Q: The target is the RlpA-like protein double-psi beta-barrel domain-containing protein from Hypsibius exemplaris.

Target sequence: MGACGKVNSDSELVAAVSTAVYGRDANPNNAAICGQCALVRHGNGKSVKVTIVDKCMACKLDDIDLSPTAFAQLAEHARGRIPVSWSIVSR

Starting binder sequence: GPPKSNDDLAHYVSDDGRAEVVIFRVENEDMSPSDEYRAFVYVDDDGERRSPALSARSRAAALRKAERVLRRFGLRLA

Folding the sequences together gives this model.
Amino acid sequence: MGACGKVNSDSELVAAVSTAVYGRDANPNNAAICGQCALVRHGNGKSVKVTIVDKCMACKLDDIDLSPTAFAQLAEHARGRIPVSWSIVSR
Amino acid sequence: GPPKSNDDLAHYVSDDGRAEVVIFRVENEDMSPSDEYRAFVYVDDDGERRSPALSARSRAAALRKAERVLRRFGLRLA
């Protein structure tokens, strides 16, 4: 169960963001960032749109921790950690 | 403190850590920048105090909206 209070599977395009972006309350389910979409780009020209559903305690301010399925849209899993840029996507 | 130098994200924190604001420049689905900025405000007031996301047409306007929220709690960004 993620910090937004939902159960998400590895097959979903979802992500976690830093505590600074998410917020630091004791009950995280009501964070305004929950359900916002982010567009994530890698330098190879690939991108993926993800839904923000969780917080990442180990992340730096603008890190984003992608589900396995979302990561696979950008790169081989063997690469582990890749540089990305991302921001909130307008509907 | 001063914002981070990420073109798509600005981060502001009060000196005592009780308030944080992040402001994104919103992207269109085609990856072009839009004219929308979206601010997310957190206030540590002995409970959850994150406001709904605030929208504005400039970073400065988004920041002013966030500061209006913080004034309700007697707080200022550093």

A: All structures and binding effects here are computed predictions, not measurements.

Q: The binder's Met31 rests against target Leu39 and Arg41, and its Phe40 against target Ala32, Ile33 and Gln36. Is Met31Arg with Phe40Leu predicted to improve on the starting design?

A: No, it is a step backward, with no reliable pose. Arginine may repel target Arg41, and leucine may cover less surface than the ring.

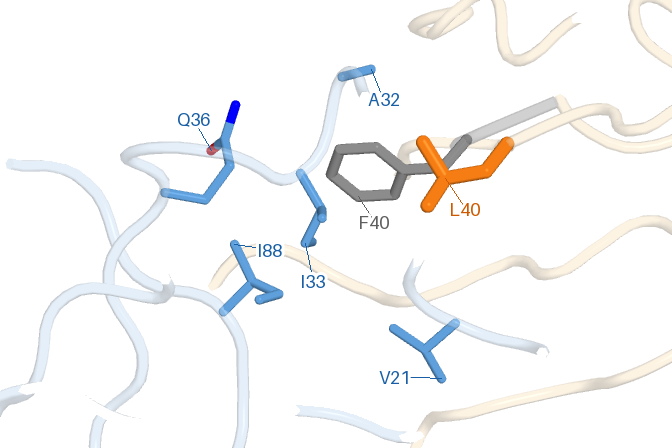
Phe40Leu near target Ala32, Ile33 and Gln36, with the old side chain gray, the new one orange and target residues blue. Each close-up shows one of several predicted models, with close polar atoms joined by dashes; only those that persist from model to model count as bonds in the text.

Q: Tell me whether Asn6His with Phe40Trp leaves binding better or worse. Asn6 hydrogen-bonds to target Asp62, and Phe40 packs as before.

A: Worse, by prediction, and the placement is uncertain. Histidine might lose that bond, or tryptophan might be too bulky.

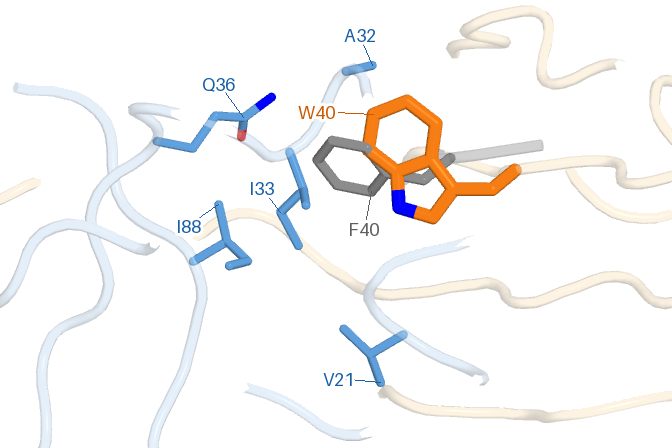
Phe40Trp near target Ala32, Ile33 and Gln36.

Q: Phe24 lies against target Val21, Trp86, Ser87 and Ile88, while Glu48 sits near the like-charged target Asp25. Should I prioritize Phe24Val with Glu48His?

A: No, predicted binding falls, and no clear pose emerges. Shrinking a ring on this largely hydrophobic patch probably costs more than easing the repulsion gains.

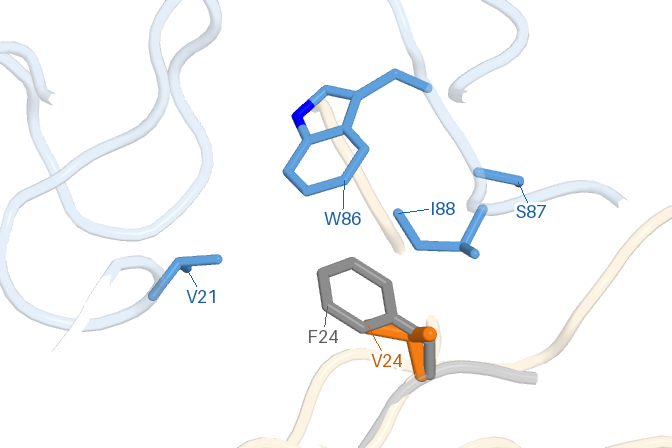
Phe24Val near target Val21, Trp86 and Ile88.

Q: How would Glu48Met with Ser51Asn change the interaction? Glu48 is near target Asp25, and Ser51 grazes target Ala32.

A: It is predicted to weaken it. With no dependable pose the cause is unclear, but removing the like charge is again not enough.

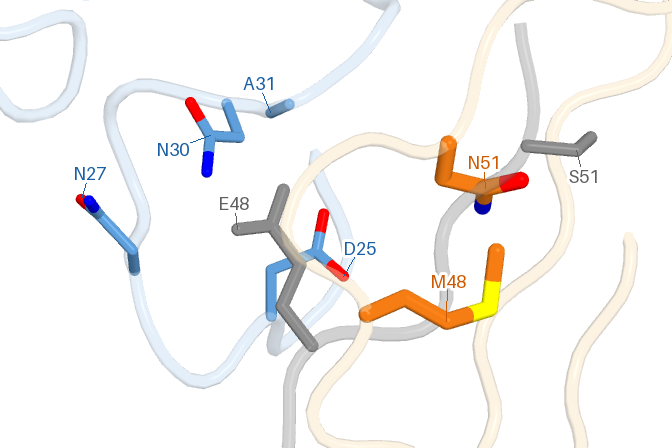
Glu48Met and Ser51Asn near target Asp25, Asn30 and Ala31.

Q: Glu20 forms a salt bridge with target Arg24, and Phe24 covers the patch around target Trp86. Does the candidate with Glu20Arg and Phe24Asn bind more tightly?

A: No, predicted binding is far weaker, and the pose is unresolved. Attraction likely becomes repulsion, while a small polar group replaces a hydrophobic ring.

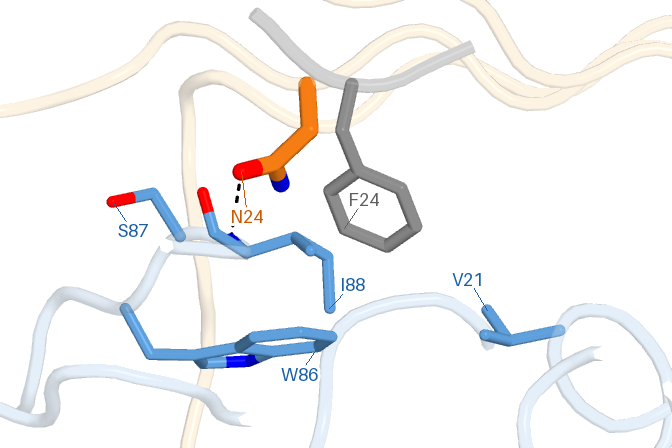
Phe24Asn near target Val21, Trp86 and Ile88.

Q: His11 contacts target Ala20 and Leu61, and Gly17 brushes target Arg24. Is His11Glu with Gly17Glu a predicted improvement?

A: No, it is a setback, with no trustworthy pose, so the starting design stays. A carboxylate may suit those nonpolar neighbours poorly, or the loop may need glycine's flexibility.

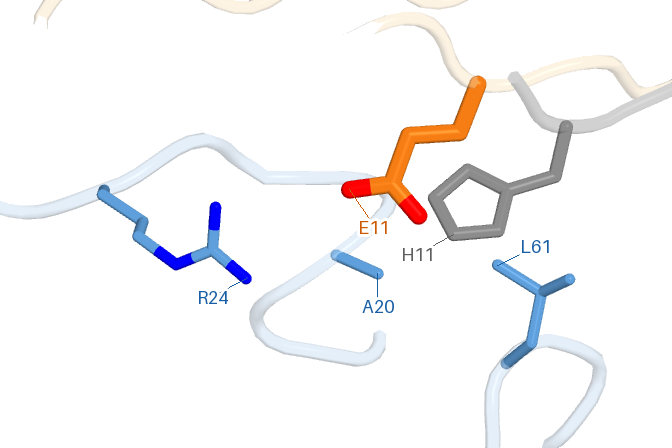
His11Glu near target Ala20, Arg24 and Leu61.

Q: Lys4 skims target Leu61 and Asp62. Glu27 leans on target Ser87 and makes backbone hydrogen bonds with target Ile88 and Ser90. Do Lys4Thr and Glu27Arg leave binding better or worse?

A: Far better, by prediction, and both are carried forward. Arg27 hydrogen-bonds to target Ser87 and keeps the Ile88 backbone bond. Thr4 touches the target only lightly, but the binder's Ser5 and Asn6 gain bonds to the backbone of target Trp86. That anchoring may outweigh a few lost contacts, though neither mutation can be credited alone.

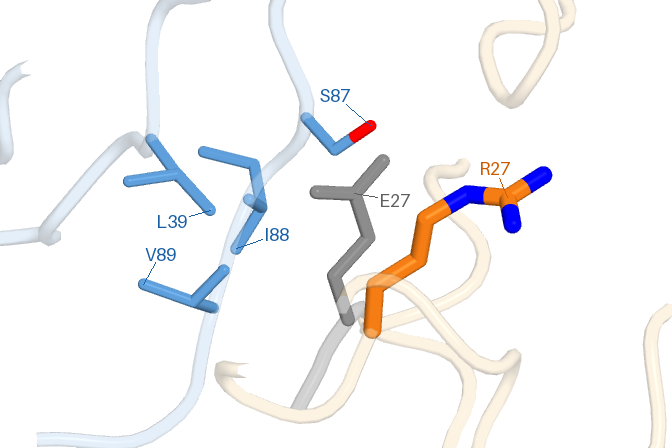
Glu27Arg near target Ser87, Ile88 and Val89.

Q: Thr4 grazes target Asp62, Asp63 and Val84, while Glu20 touches target Ala20 and pairs with target Arg24. Should I prioritize Thr4Arg with Glu20Asp?

A: No, predicted binding drops below the best design so far. Arg4 shifts toward target Pro83, Val84 and Ser85. Asp20 keeps the salt bridge but loses Ala20, perhaps through its shorter reach.

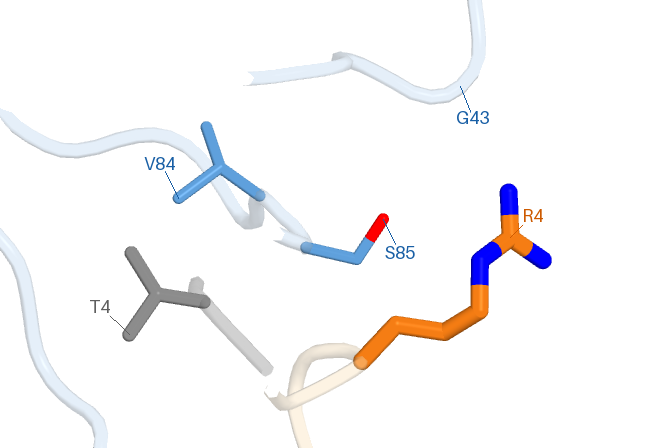
Thr4Arg near target Val84 and Ser85, with the old binder laid onto the new pose.

Q: Arg27 bonds to target Ser87 and Ile88, and Asp44 has no steady partner. How would Arg27Asn with Asp44Thr change the interaction?

A: It is expected to weaken it. Asn27 keeps those bonds and Thr44 stays unengaged, so their contacts don't explain it. Elsewhere, the binder's Asp8 loses its hydrogen bond to target Ser87.

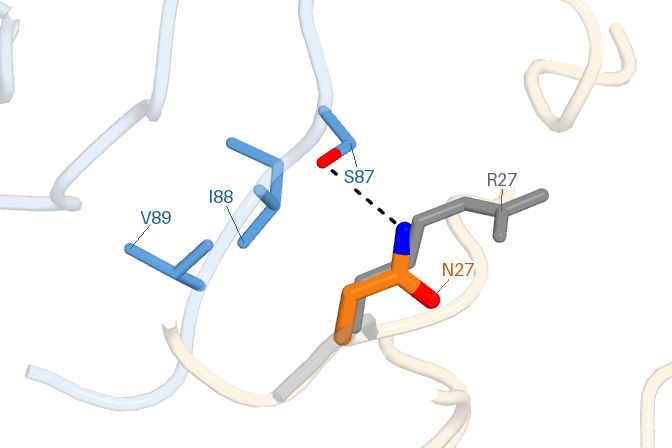
Arg27Asn near target Ser87, Ile88 and Val89.

Q: Ser51 and Pro52 both only brush target Ala32. Does the candidate with Ser51Asp and Pro52Phe bind more tightly?

A: Yes, far more tightly in the prediction, and it becomes the best design so far. Asp51 nestles against target Ala32 and hydrogen-bonds to its backbone, while the binder's Arg49 gains a bond to the backbone of target Tyr22. Phe52 hardly touches the target, but removing proline may let the strand settle.

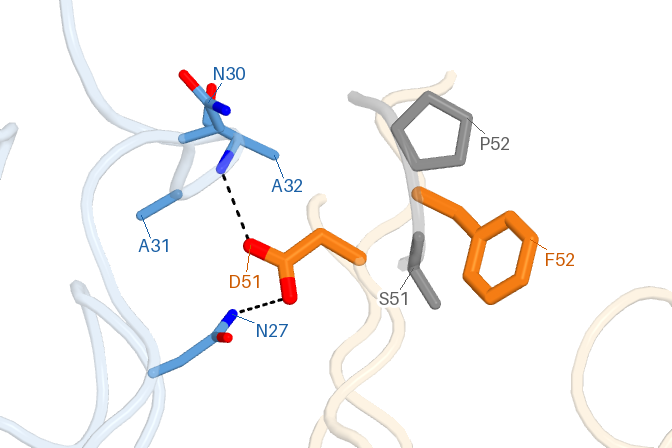
Ser51Asp and Pro52Phe near target Asn30, Ala31 and Ala32.

Q: Phe24 packs against target Val21, Trp86 and Ile88, and Asp51 bonds to target Ala32. Is Phe24Tyr with Asp51Leu a predicted improvement?

A: No, it is a large step backward. Tyr24 trades Val21 and Trp86 for target Ile33, perhaps to accommodate its hydroxyl. Leu51 touches target Gly23, and its side chain cannot hydrogen-bond.

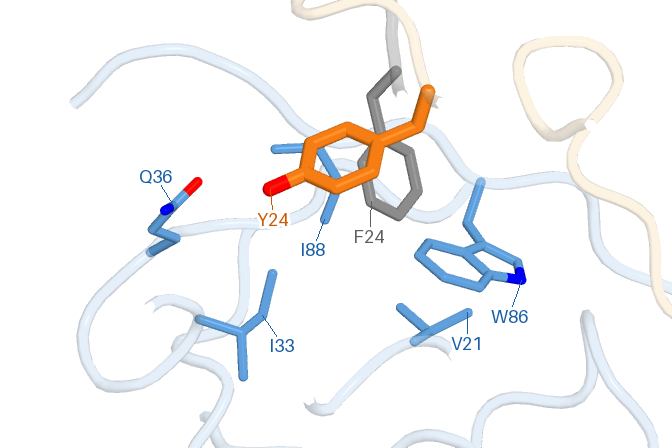
Phe24Tyr near target Val21, Ile33, Trp86 and Ile88.

Q: Pro3 skims target Pro83 and Val84, and Glu29 forms a salt bridge with target Lys49. Tell me whether Pro3Val with Glu29Pro binds better or worse.

A: Far worse, by prediction. Val3 has no steady contact, the salt bridge disappears, and the binder's Ser5 loses its backbone bond to target Trp86. Both loops probably lose grip.

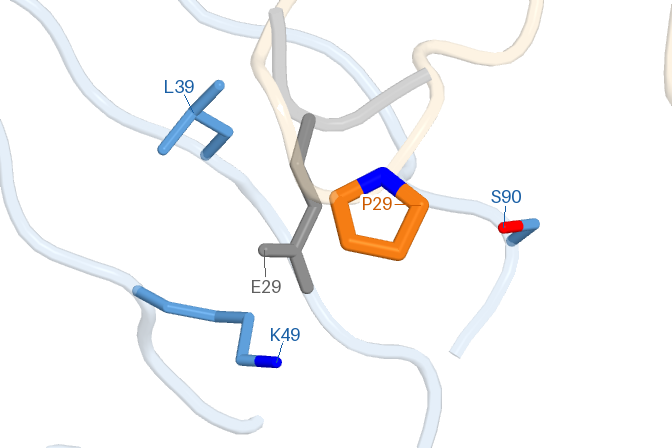
Glu29Pro near target Leu39, Lys49 and Ser90.

Q: Asp8 hydrogen-bonds to target Ser87, and Asp51 to the backbone of target Ala32. Should I prioritize Asp8Trp with Asp51Glu?

A: No, predicted binding falls sharply. Glu51 keeps its bond. Trp8 lies against target Asp62, Trp86 and Ser87, but its bulk may displace the binder's Ser5 and Asn6, which lose their bonds to Trp86.

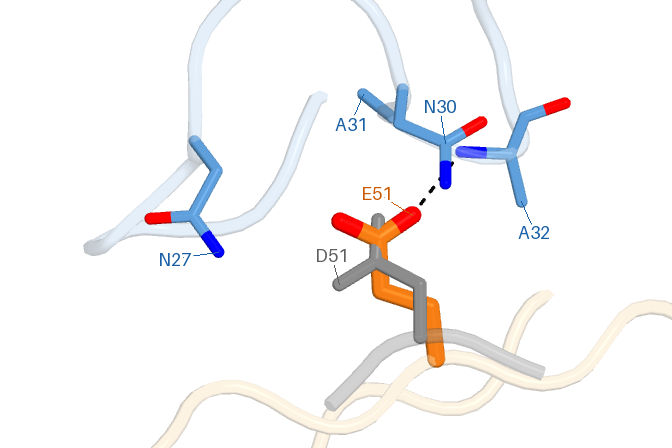
Asp51Glu near target Asn30, Ala31 and Ala32.

Q: Thr4 now hydrogen-bonds to target Asp63 and touches target Val84, while Phe24 sits on its hydrophobic patch. How would Thr4Pro with Phe24Ala change the interaction?

A: It is predicted to weaken it greatly. Pro4 meets target Pro83, Val84 and Ser85 without that bond, and Ala24 reaches only target Ile88. Both losses plausibly contribute.

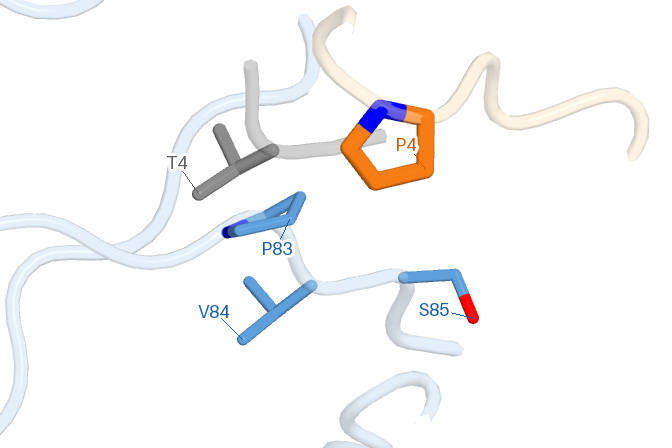
Thr4Pro near target Pro83, Val84 and Ser85, with the old binder laid onto the new pose.

Q: Asn28 lightly touches target Val89, and Phe52 grazes target Ala32. Does the candidate with Asn28Ile and Phe52Tyr bind more tightly?

A: No, predicted binding is much weaker, with no settled pose. Such faint contacts don't explain it, though the binder's own shape may suffer.

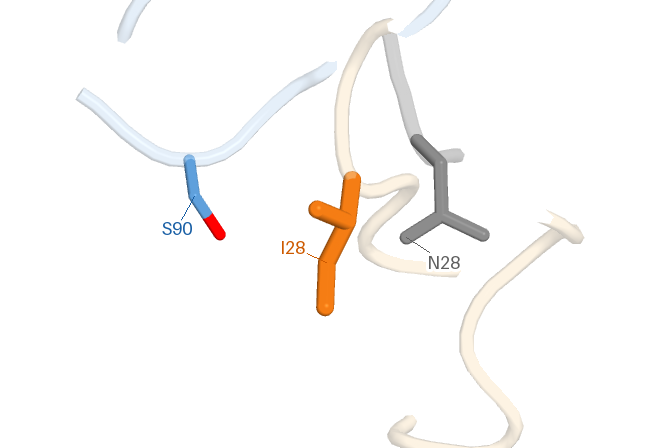
Asn28Ile near target Ser90.

Q: Glu29 pairs with target Lys49, and the binder's Arg49 bonds to the backbone of target Tyr22, Gly23 and Arg24. Is Glu29Arg with Arg49Lys a predicted improvement?

A: No, it loses ground. Arg29 puts like charges together. The binder's new lysine only rests against target Asp25, probably because it cannot match arginine's spread of hydrogen-bond donors.

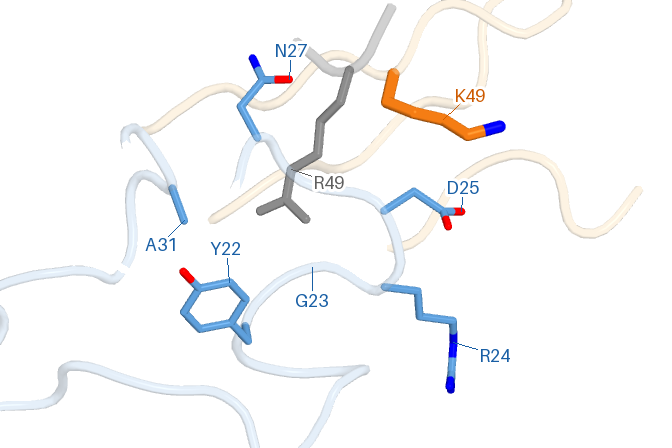
Arg49Lys near target Tyr22, Gly23, Arg24 and Asp25.

Q: Starting again from Glu29's salt bridge and Asp51's bond to target Ala32, do Glu29Lys and Asp51Glu leave binding better or worse?

A: Far worse, by prediction. Lys29 reaches the backbone of target Arg91 but sits near the like-charged target Lys49. Glu51 keeps its bond, so charge reversal is a likely cause, though glutamate's extra length may also hurt.

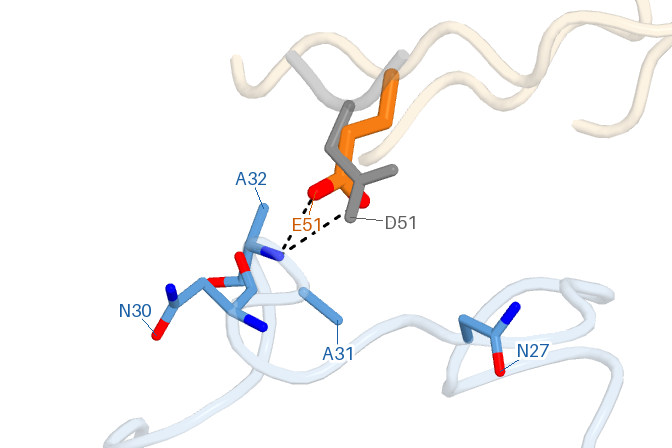
Asp51Glu beside target Ala31 and Ala32.

Q: Which design is best overall?

A: The one carrying Lys4Thr, Glu27Arg, Ser51Asp and Pro52Phe. It is predicted to bind far better than the starting design, with a confidently modelled interface.

Final sequence: GPPTSNDDLAHYVSDDGRAEVVIFRVRNEDMSPSDEYRAFVYVDDDGERRDFALSARSRAAALRKAERVLRRFGLRLA

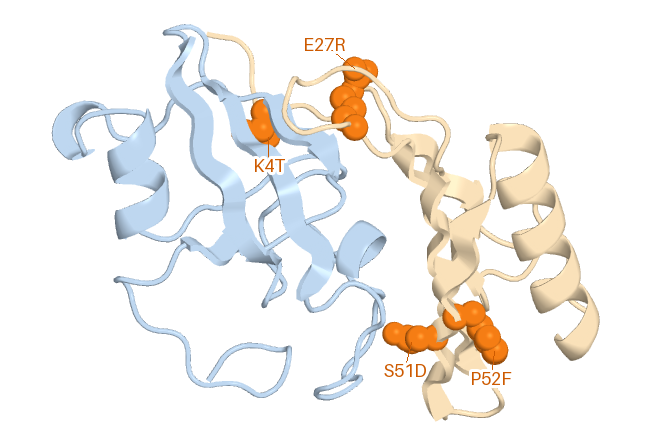
The final complex, with the target pale blue, the binder pale orange and the changed side chains as orange spheres.

Q: What does this target want from a binder?

A: Mutations came in pairs, so single-position lessons are inferences. The predictions favor phenylalanine at binder position 24, on target Val21, Trp86 and Ile88, and at 40, on target Ala32, Ile33 and Gln36, supported by packing from His11 and Met31. They favor acids at binder positions 20 and 29, facing target Arg24 and Lys49.

They also favor hydrogen bonds to the target's backbone: from the binder's Ser5 and Asn6 to Trp86, Arg27 to Ile88, Arg49 to the Tyr22 loop, and a short Asp51 to Ala32. A small polar Thr4 and the neighbouring Phe52 accompany those gains.

The predictions argue against shrinking Phe24 or making it polar, resizing Phe40, placing positive charges at binder positions 20 or 29, and crowding the binder's N-terminal loop.